Our target is a bacterial dCTP deaminase.

Target sequence: MIQPDVWIERWGESGGVTPFAREQVNAASYDVRLGDHWICPTRDPEEQRAPRFKLFPREVVLATTLEYVRIPRQVACDLKLKSTFGRLWINHSLAGWCDPGFEGNITLELQNLGPEPFVLEAGRRIAQLIFMRMEAEPRIAYGEPGSSSHYQGQRGTTRARTL

Starting minibinder sequence: GKKEKLVKIFKRLLKAKAKQYGGEKYKELYDKALKKIEEVGEKNKKEGFSLAELYEKMANPIRQYAREYLAEYFKNH

Modelled complex:
């Protein structure tokens, strides 16, 4: 059920991710990069645009992926930080799960759980997307008033900030 | 001020996560998180939380929303 590189390449080539970079395709995942928009709410709740952001111990920063993604109805998608960031005590504290049909940049809450400052760099590969094929197209739970599908992403609108 | 901006940031973040978590399919979870964020904002006016305290008290409802969304999602599988 995890989708391999051949599926990911086809997805990217068909406009599933913007920008698409073939070199970011792995055997069972797609690397995504960190955007250049930052909000460190405990320091200054203003959005910053910068090529780097220094994250001090115990601070959190709200950021997004560089890429805009379009998740097909046939798959769910999970975002996992690349292991190098876990070894540096950088944690992603919000669920990275994207429902089938999601379209947008993925919002990240990154926390420095380590003892030293860490420099986050825009454009650096921060995470990877894993695609899990659904056995059937998902349905709204029975009995809910909102039975009409609200799969966002009917349009390819690009947003640099999703905060 | 800064605290007012923080409240606005968390409302925007909640909206962004709702979009990621299937939109109106899970509206009850979204409404629950929004209500908690608004209640924290009102408590801050009375109690005067530090910026860090306000951040954590606003972030927790969104983290809980994310956990509840995943739990509900997997119940259907």

Every structure and binding effect I describe was predicted by computation, and none was measured.

## Design 1: K2D and L70I

We began with K2D in the binder's first helix and L70I in its third, and predicted binding stayed about level. Aspartate still lay against target P45, but brought a like charge near target D44. Isoleucine kept leucine's contact with target W97 and added A95. The effects may have cancelled, or both may have been small. The starting design remained the running best.

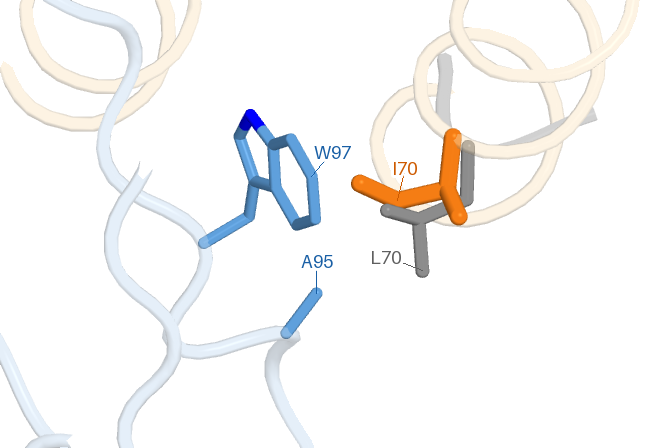
L70I beside target A95 and W97, with the old side chain gray, the new one orange and target residues blue. Throughout, dashed lines are the polar contacts of just the one model drawn; the text goes by what most predictions agree on, which may be fewer bonds.

## Design 2: A16Y, Y21F and N76V

The binder bearing A16Y, Y21F and N76V was predicted to stick about as well as the running best. In the first helix, Y16 reached target F102, N105 and T107 and hydrogen-bonded to the N105 backbone, where alanine had only grazed the surface. Binder F21 settled against target A95 and W97, while position 76 stayed unengaged. The extra contacts brought no evident benefit, and nothing was kept.

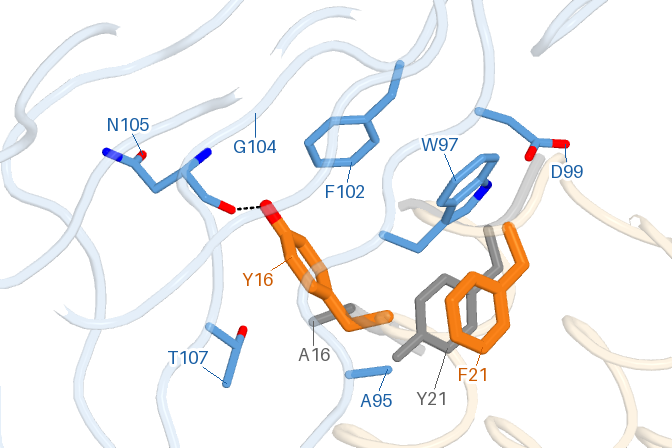
A16Y and Y21F among target A95, W97, F102, N105 and T107.

## Design 3: Y73F

Taken alone, Y73F was predicted to bind more tightly, and it became the running best. This third-helix tyrosine had rested on target W97 and P100, whereas phenylalanine met W97 and M134. The two rings differ only by a hydroxyl, so I infer that this greasy patch suited the less polar one.

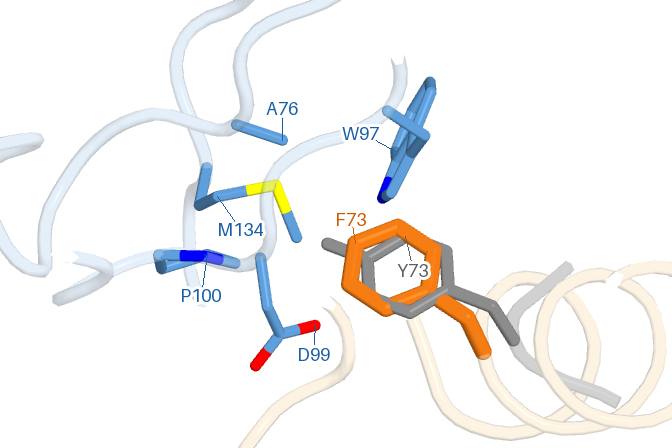
Y73F near target W97, P100 and M134.

## Design 4: I9L and M58I

With I9L and M58I, computed binding hardly moved, and neither was retained. In the first helix, isoleucine had touched target I39 and P45, while leucine held only I39. Position 58, in the third helix, made no lasting target contact either way. Binder Y69 also let go of target W97, at little apparent cost.

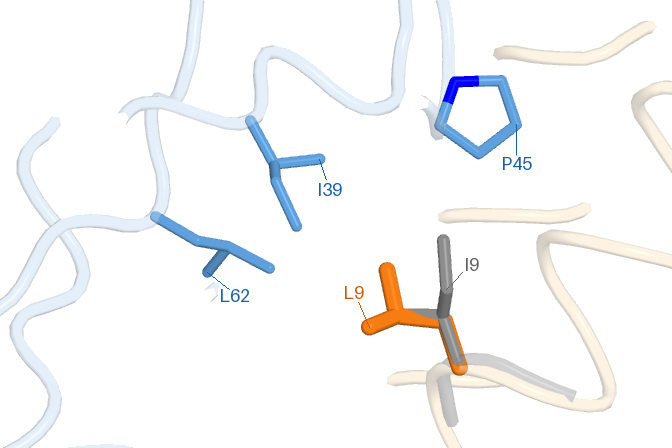
I9L near target I39, P45 and L62, with the old binder laid onto the new pose.

## Design 5: K2M and F73Y

The design bearing K2M and F73Y was modelled to stick less well than the running best, and was set aside. Methionine kept lysine's contact with target P45 but lacked its charge. The restored tyrosine held target W97 without M134, and binder K17 lost its hydrogen bond to the target L94 backbone. That fit the earlier preference for phenylalanine, though K2M may have shared the blame.

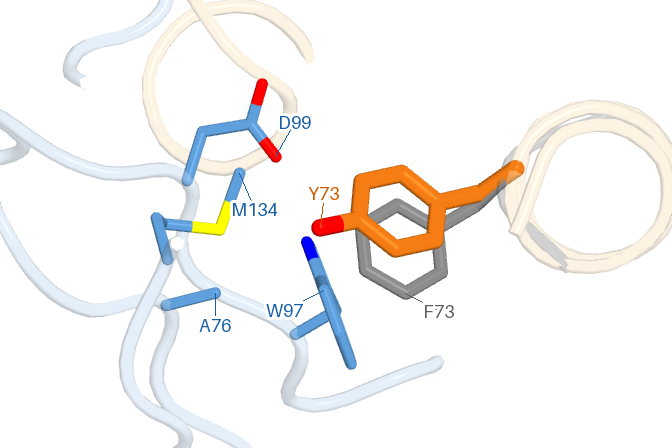
F73Y beside target W97 and M134, with the old binder overlaid on the new pose.

## Design 6: G41A

On its own, G41A was expected to bind about as tightly as the running best. Neither residue engaged the target from this second-helix position. Alanine generally favors a helix more than glycine does, but no advantage showed, and glycine stayed.

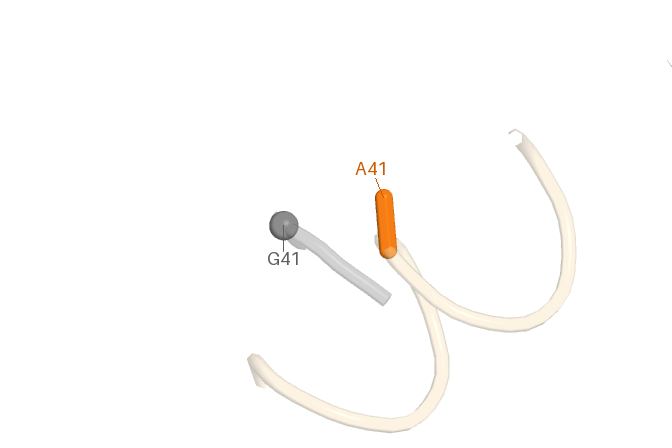
G41A, with no target residue close enough to draw.

## Design 7: K2Y

Next came K2Y, which sent predicted binding downward. Tyrosine lay against target P45 just as lysine had. Elsewhere, binder L6 lost touch with that proline, and binder R63 lost its salt bridge to target E109. Lysine, which stayed, may have better suited the acidic target loop carrying D44 and E46, at least in this pose.

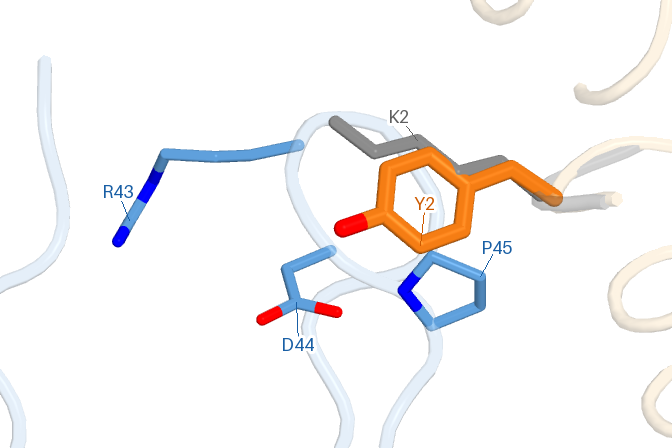
K2Y beside target R43, D44 and P45, with the old binder laid onto the new pose.

## Design 8: L6W and Y55K

With L6W and Y55K, the binder was predicted to stick far less well, and both were dropped. In the first helix, L6 had nestled against target P41 and P45. In the third, Y55 had covered target P41 and V60 and hydrogen-bonded to E109. The variant could not be placed reliably on the target, so I cannot describe new contacts or divide the blame from this design.

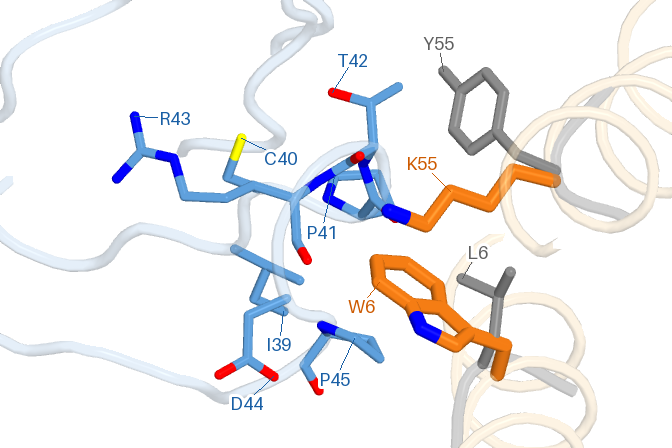
L6W and Y55K near target P41, T42 and P45, with the variant laid onto the earlier pose.

## Design 9: K2Y, R12F and L13S

Taken together, K2Y, R12F and L13S, all in the first helix, left expected affinity about the same. The binder shifted, and Y2 met target T42 instead of P45. Phenylalanine gave up arginine's salt bridge to target E47, while serine traded leucine's contact with target T107 for a hydrogen bond to E109. The new pose may have offset the earlier cost of K2Y. None went forward.

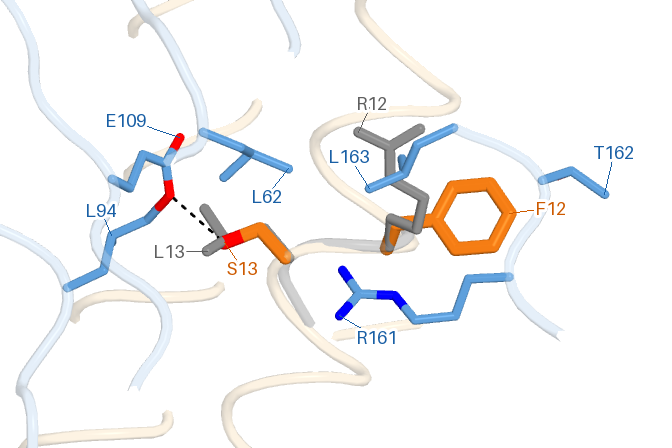
R12F and L13S near target L62, E109 and L163, with the old binder overlaid on the new pose.

## Design 10: I9L and Y21L

For I9L with Y21L, predicted binding moved upward, giving a new running best. Binder L9 again touched target I39 without P45. Farther along the first helix, tyrosine's hydrogen bonds to the target backbone at S93 and L94 gave way to leucine's nonpolar contact with W97. Since I9L had brought no gain alongside M58I, I suspect Y21L helped, although it was never tested alone.

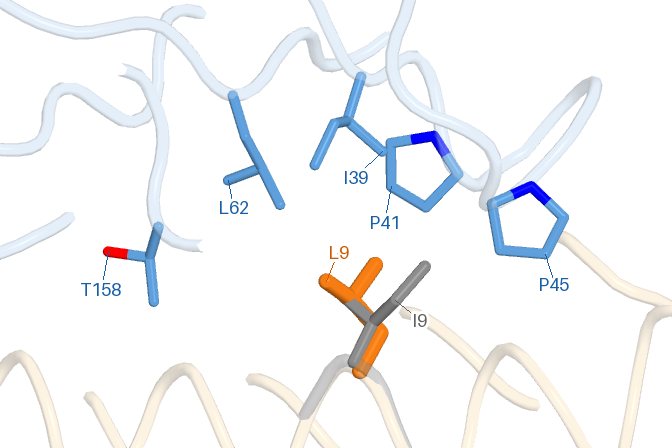
I9L among target I39, P41, P45 and L62, with the old binder laid onto the new pose.

## Design 11: K3A, F10M and E24D

The binder bearing K3A, F10M and E24D was predicted to stick far better, and it became the running best. Positions 3 and 10, in the first helix, had no persistent target contact before or after. In the following loop, E24 had brushed target S148, and the shorter aspartate held nothing. Binder A52 gained contact with target T42, but the contacts do not explain so large a gain.

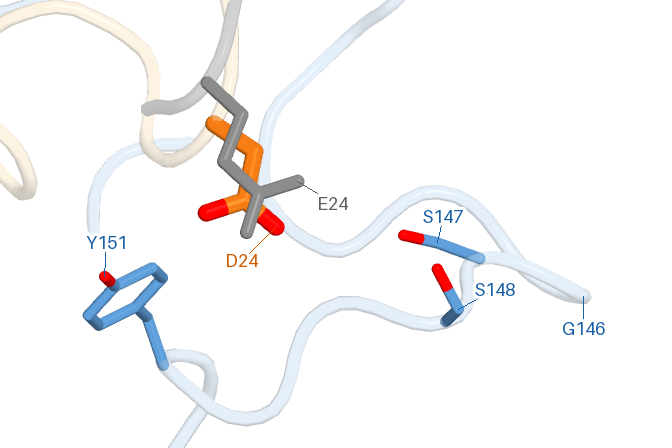
E24D near target G146, S147, S148 and Y151.

## Design 12: L9Q and F74R

As a pair, L9Q and F74R were computed to bind less tightly, and were discarded. In the running best, L9 sat among target I39, P45, L62 and L163, whereas glutamine only skimmed the surface. In the third helix, F74 had leaned on target W97, and arginine found no stable partner. Both replacements put polar groups where nonpolar contacts had been, so either could have contributed.

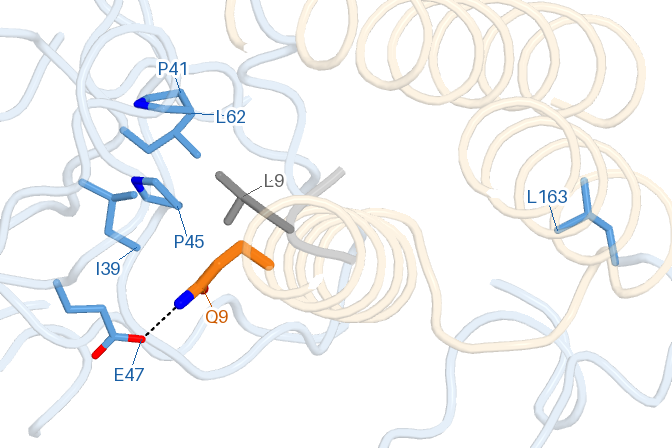
L9Q among target I39, P45, L62 and L163.

## Design 13: R63G

R63G lowered predicted binding, so arginine stayed. From the third helix, it had stretched across target N91 and S93 and formed a salt bridge with E109. Glycine scarcely reached target H92 and S93. The lost side chain probably mattered, and glycine may also have loosened the helix.

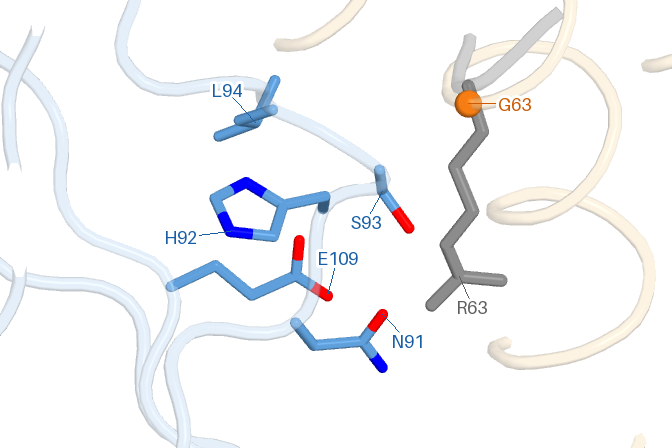
R63G beside target N91, H92, S93 and E109.

## Design 14: Y55K

Carrying only Y55K, the binder was modelled to stick far less well than the running best. Lysine kept contact with target V60, formed a salt bridge with E109 and hydrogen-bonded to Q111, but lost tyrosine's contact with P41. The pose shifted, pulling binder K2 and K5 off target P45. Apparently a charge pair could not substitute for the ring, and tyrosine stayed. This replacement might also have been enough to explain design 8.

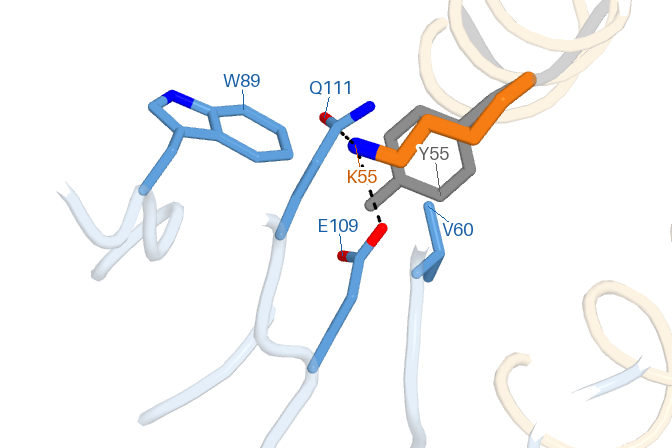
Y55K near target V60, E109 and Q111, with the old binder laid onto the new pose.

## Design 15: R63K

By itself, R63K was expected to bind about as tightly as the running best, and it was not adopted. Lysine lay against target L94 rather than N91 and S93, but preserved the salt bridge to E109. Set beside the glycine result, that suggested a need for a long, positive side chain, which either residue could supply.

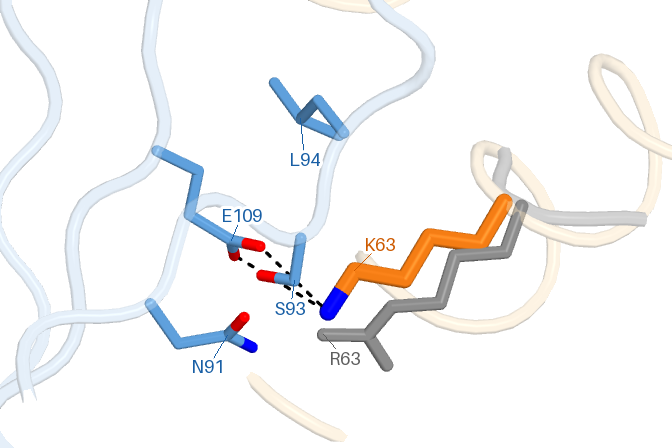
R63K beside target N91, S93, L94 and E109.

## Design 16: R12K, P61V and A66V

With R12K, P61V and A66V, computed binding went down, and none was kept. Lysine lost arginine's contact with target L163. In the third helix, position 61 remained uninvolved, and the bulkier V66 lost alanine's contact with target S93. The salt bridge from binder K2 to target D44 also disappeared. I cannot assign the decline to any one replacement.

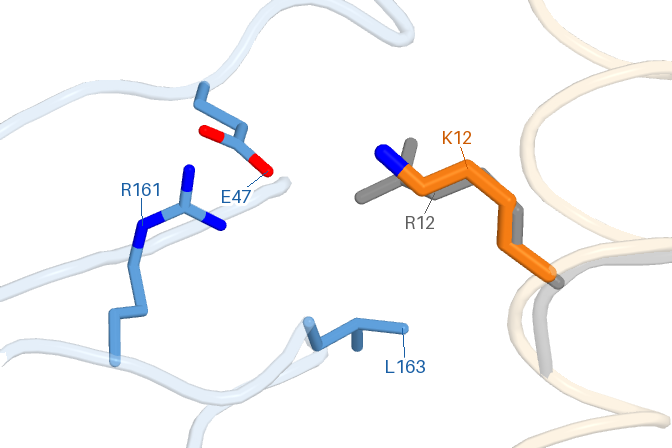
R12K near target E47, R161 and L163.

## Design 17: L6W, G22K and H77F

The binder bearing L6W, G22K and H77F was predicted to hold on far less well, and was rejected. Tryptophan kept leucine's contacts with target P41 and P45 and hydrogen-bonded to the P41 backbone. At loop positions that had only grazed the target, K22 engaged target D99 and Y142, and F77 met target M134. However, binder K2 and K25 lost their salt bridges to target D44 and D99, respectively. The larger side chains may have displaced more useful interactions.

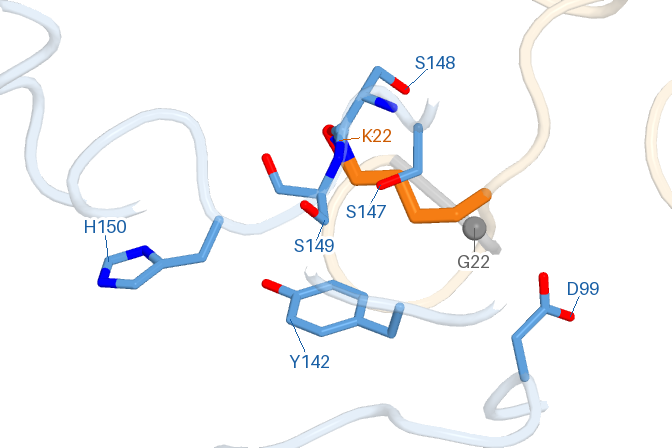
G22K near target D99 and Y142.

## Design 18: L6R, K25E and F73Y

Together, L6R, K25E and F73Y were expected to bind far less tightly, leaving the running best unchanged. In a shifted pose, arginine exchanged leucine's nonpolar contacts for hydrogen bonds to the target backbone and a salt bridge with target E46. In the binder's loop, K25 had paired with target D99 and touched I140. Glutamate did neither, plausibly repelled by the aspartate. Binder Y73 kept target W97 but lost D99, so all three replacements were suspects.

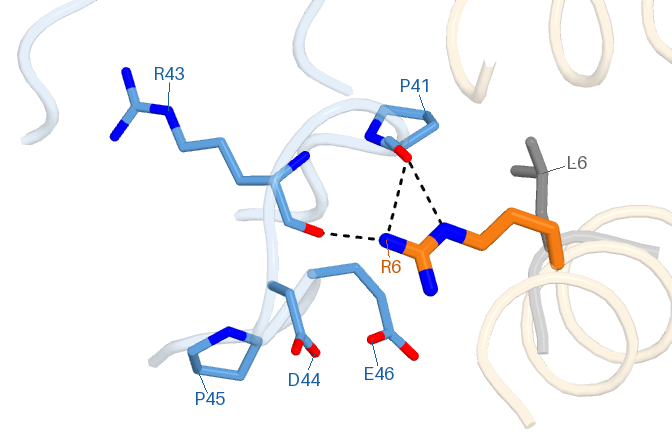
L6R beside target P41, R43, P45 and E46, with the old binder overlaid on the new pose.

## Design 19: L6V and L70I

L6V with L70I gave no clear change in predicted binding, and neither went forward. The smaller valine kept target P45 but lost P41, while binder L9 moved from P45 to P41, perhaps compensating. Isoleucine preserved leucine's contact with target W97. Both positions seemed to tolerate another aliphatic residue.

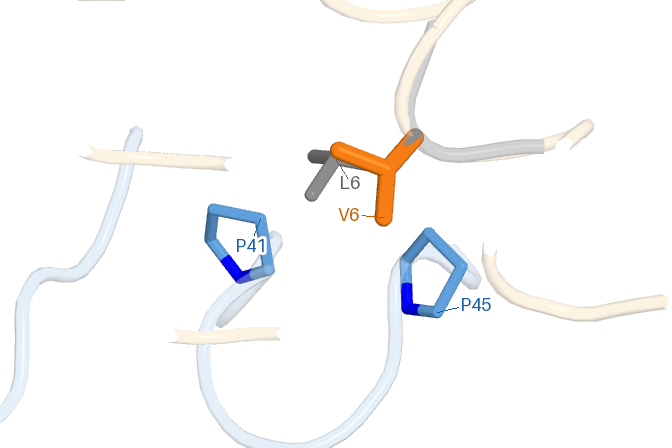
L6V beside target P41 and P45.

## What this target wants

The best design overall was design 11, carrying K3A, I9L, F10M, Y21L, E24D and Y73F. It was predicted to bind far better than the start, with a confidently modelled interface.

Final sequence: GKAEKLVKLMKRLLKAKAKQLGGDKYKELYDKALKKIEEVGEKNKKEGFSLAELYEKMANPIRQYAREYLAEFFKNH

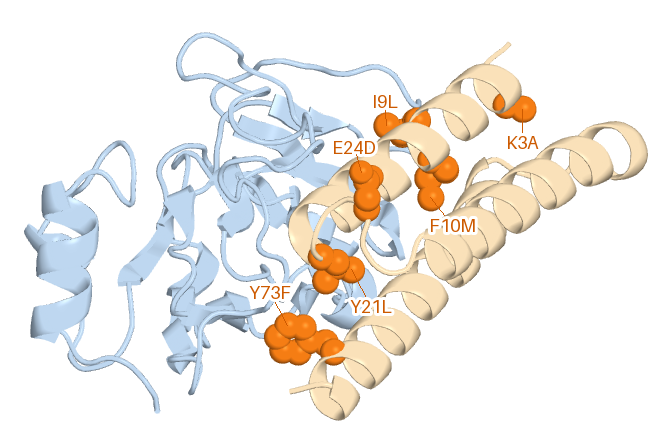
The whole final complex, with the target pale blue, the binder pale orange and side chains that differ from the start as orange spheres.

So what did the predictions favor? Around target W97, they favored nonpolar side chains at binder positions 21, 70, 73 and 74, most clearly phenylalanine over tyrosine at 73. Against target I39, P41 and P45, they favored aliphatic residues at binder positions 6 and 9. Near target E109, they favored tyrosine at binder position 55 and arginine or lysine at 63.

The best design also paired binder K2, K5 and K25 with target D44, E46 and D99, and its Q20, never varied, hydrogen-bonded to the target backbone. Binder A3, M10 and D24 were favored as a group, for reasons the contacts left unclear.

The predictions argued most directly against lysine at binder position 55, glycine at 63 and, on its own, tyrosine at 2. With less certainty, because these replacements came in combinations, they argued against bulk or charge at 6, polar residues at 9 and 74, and a negative charge at 25.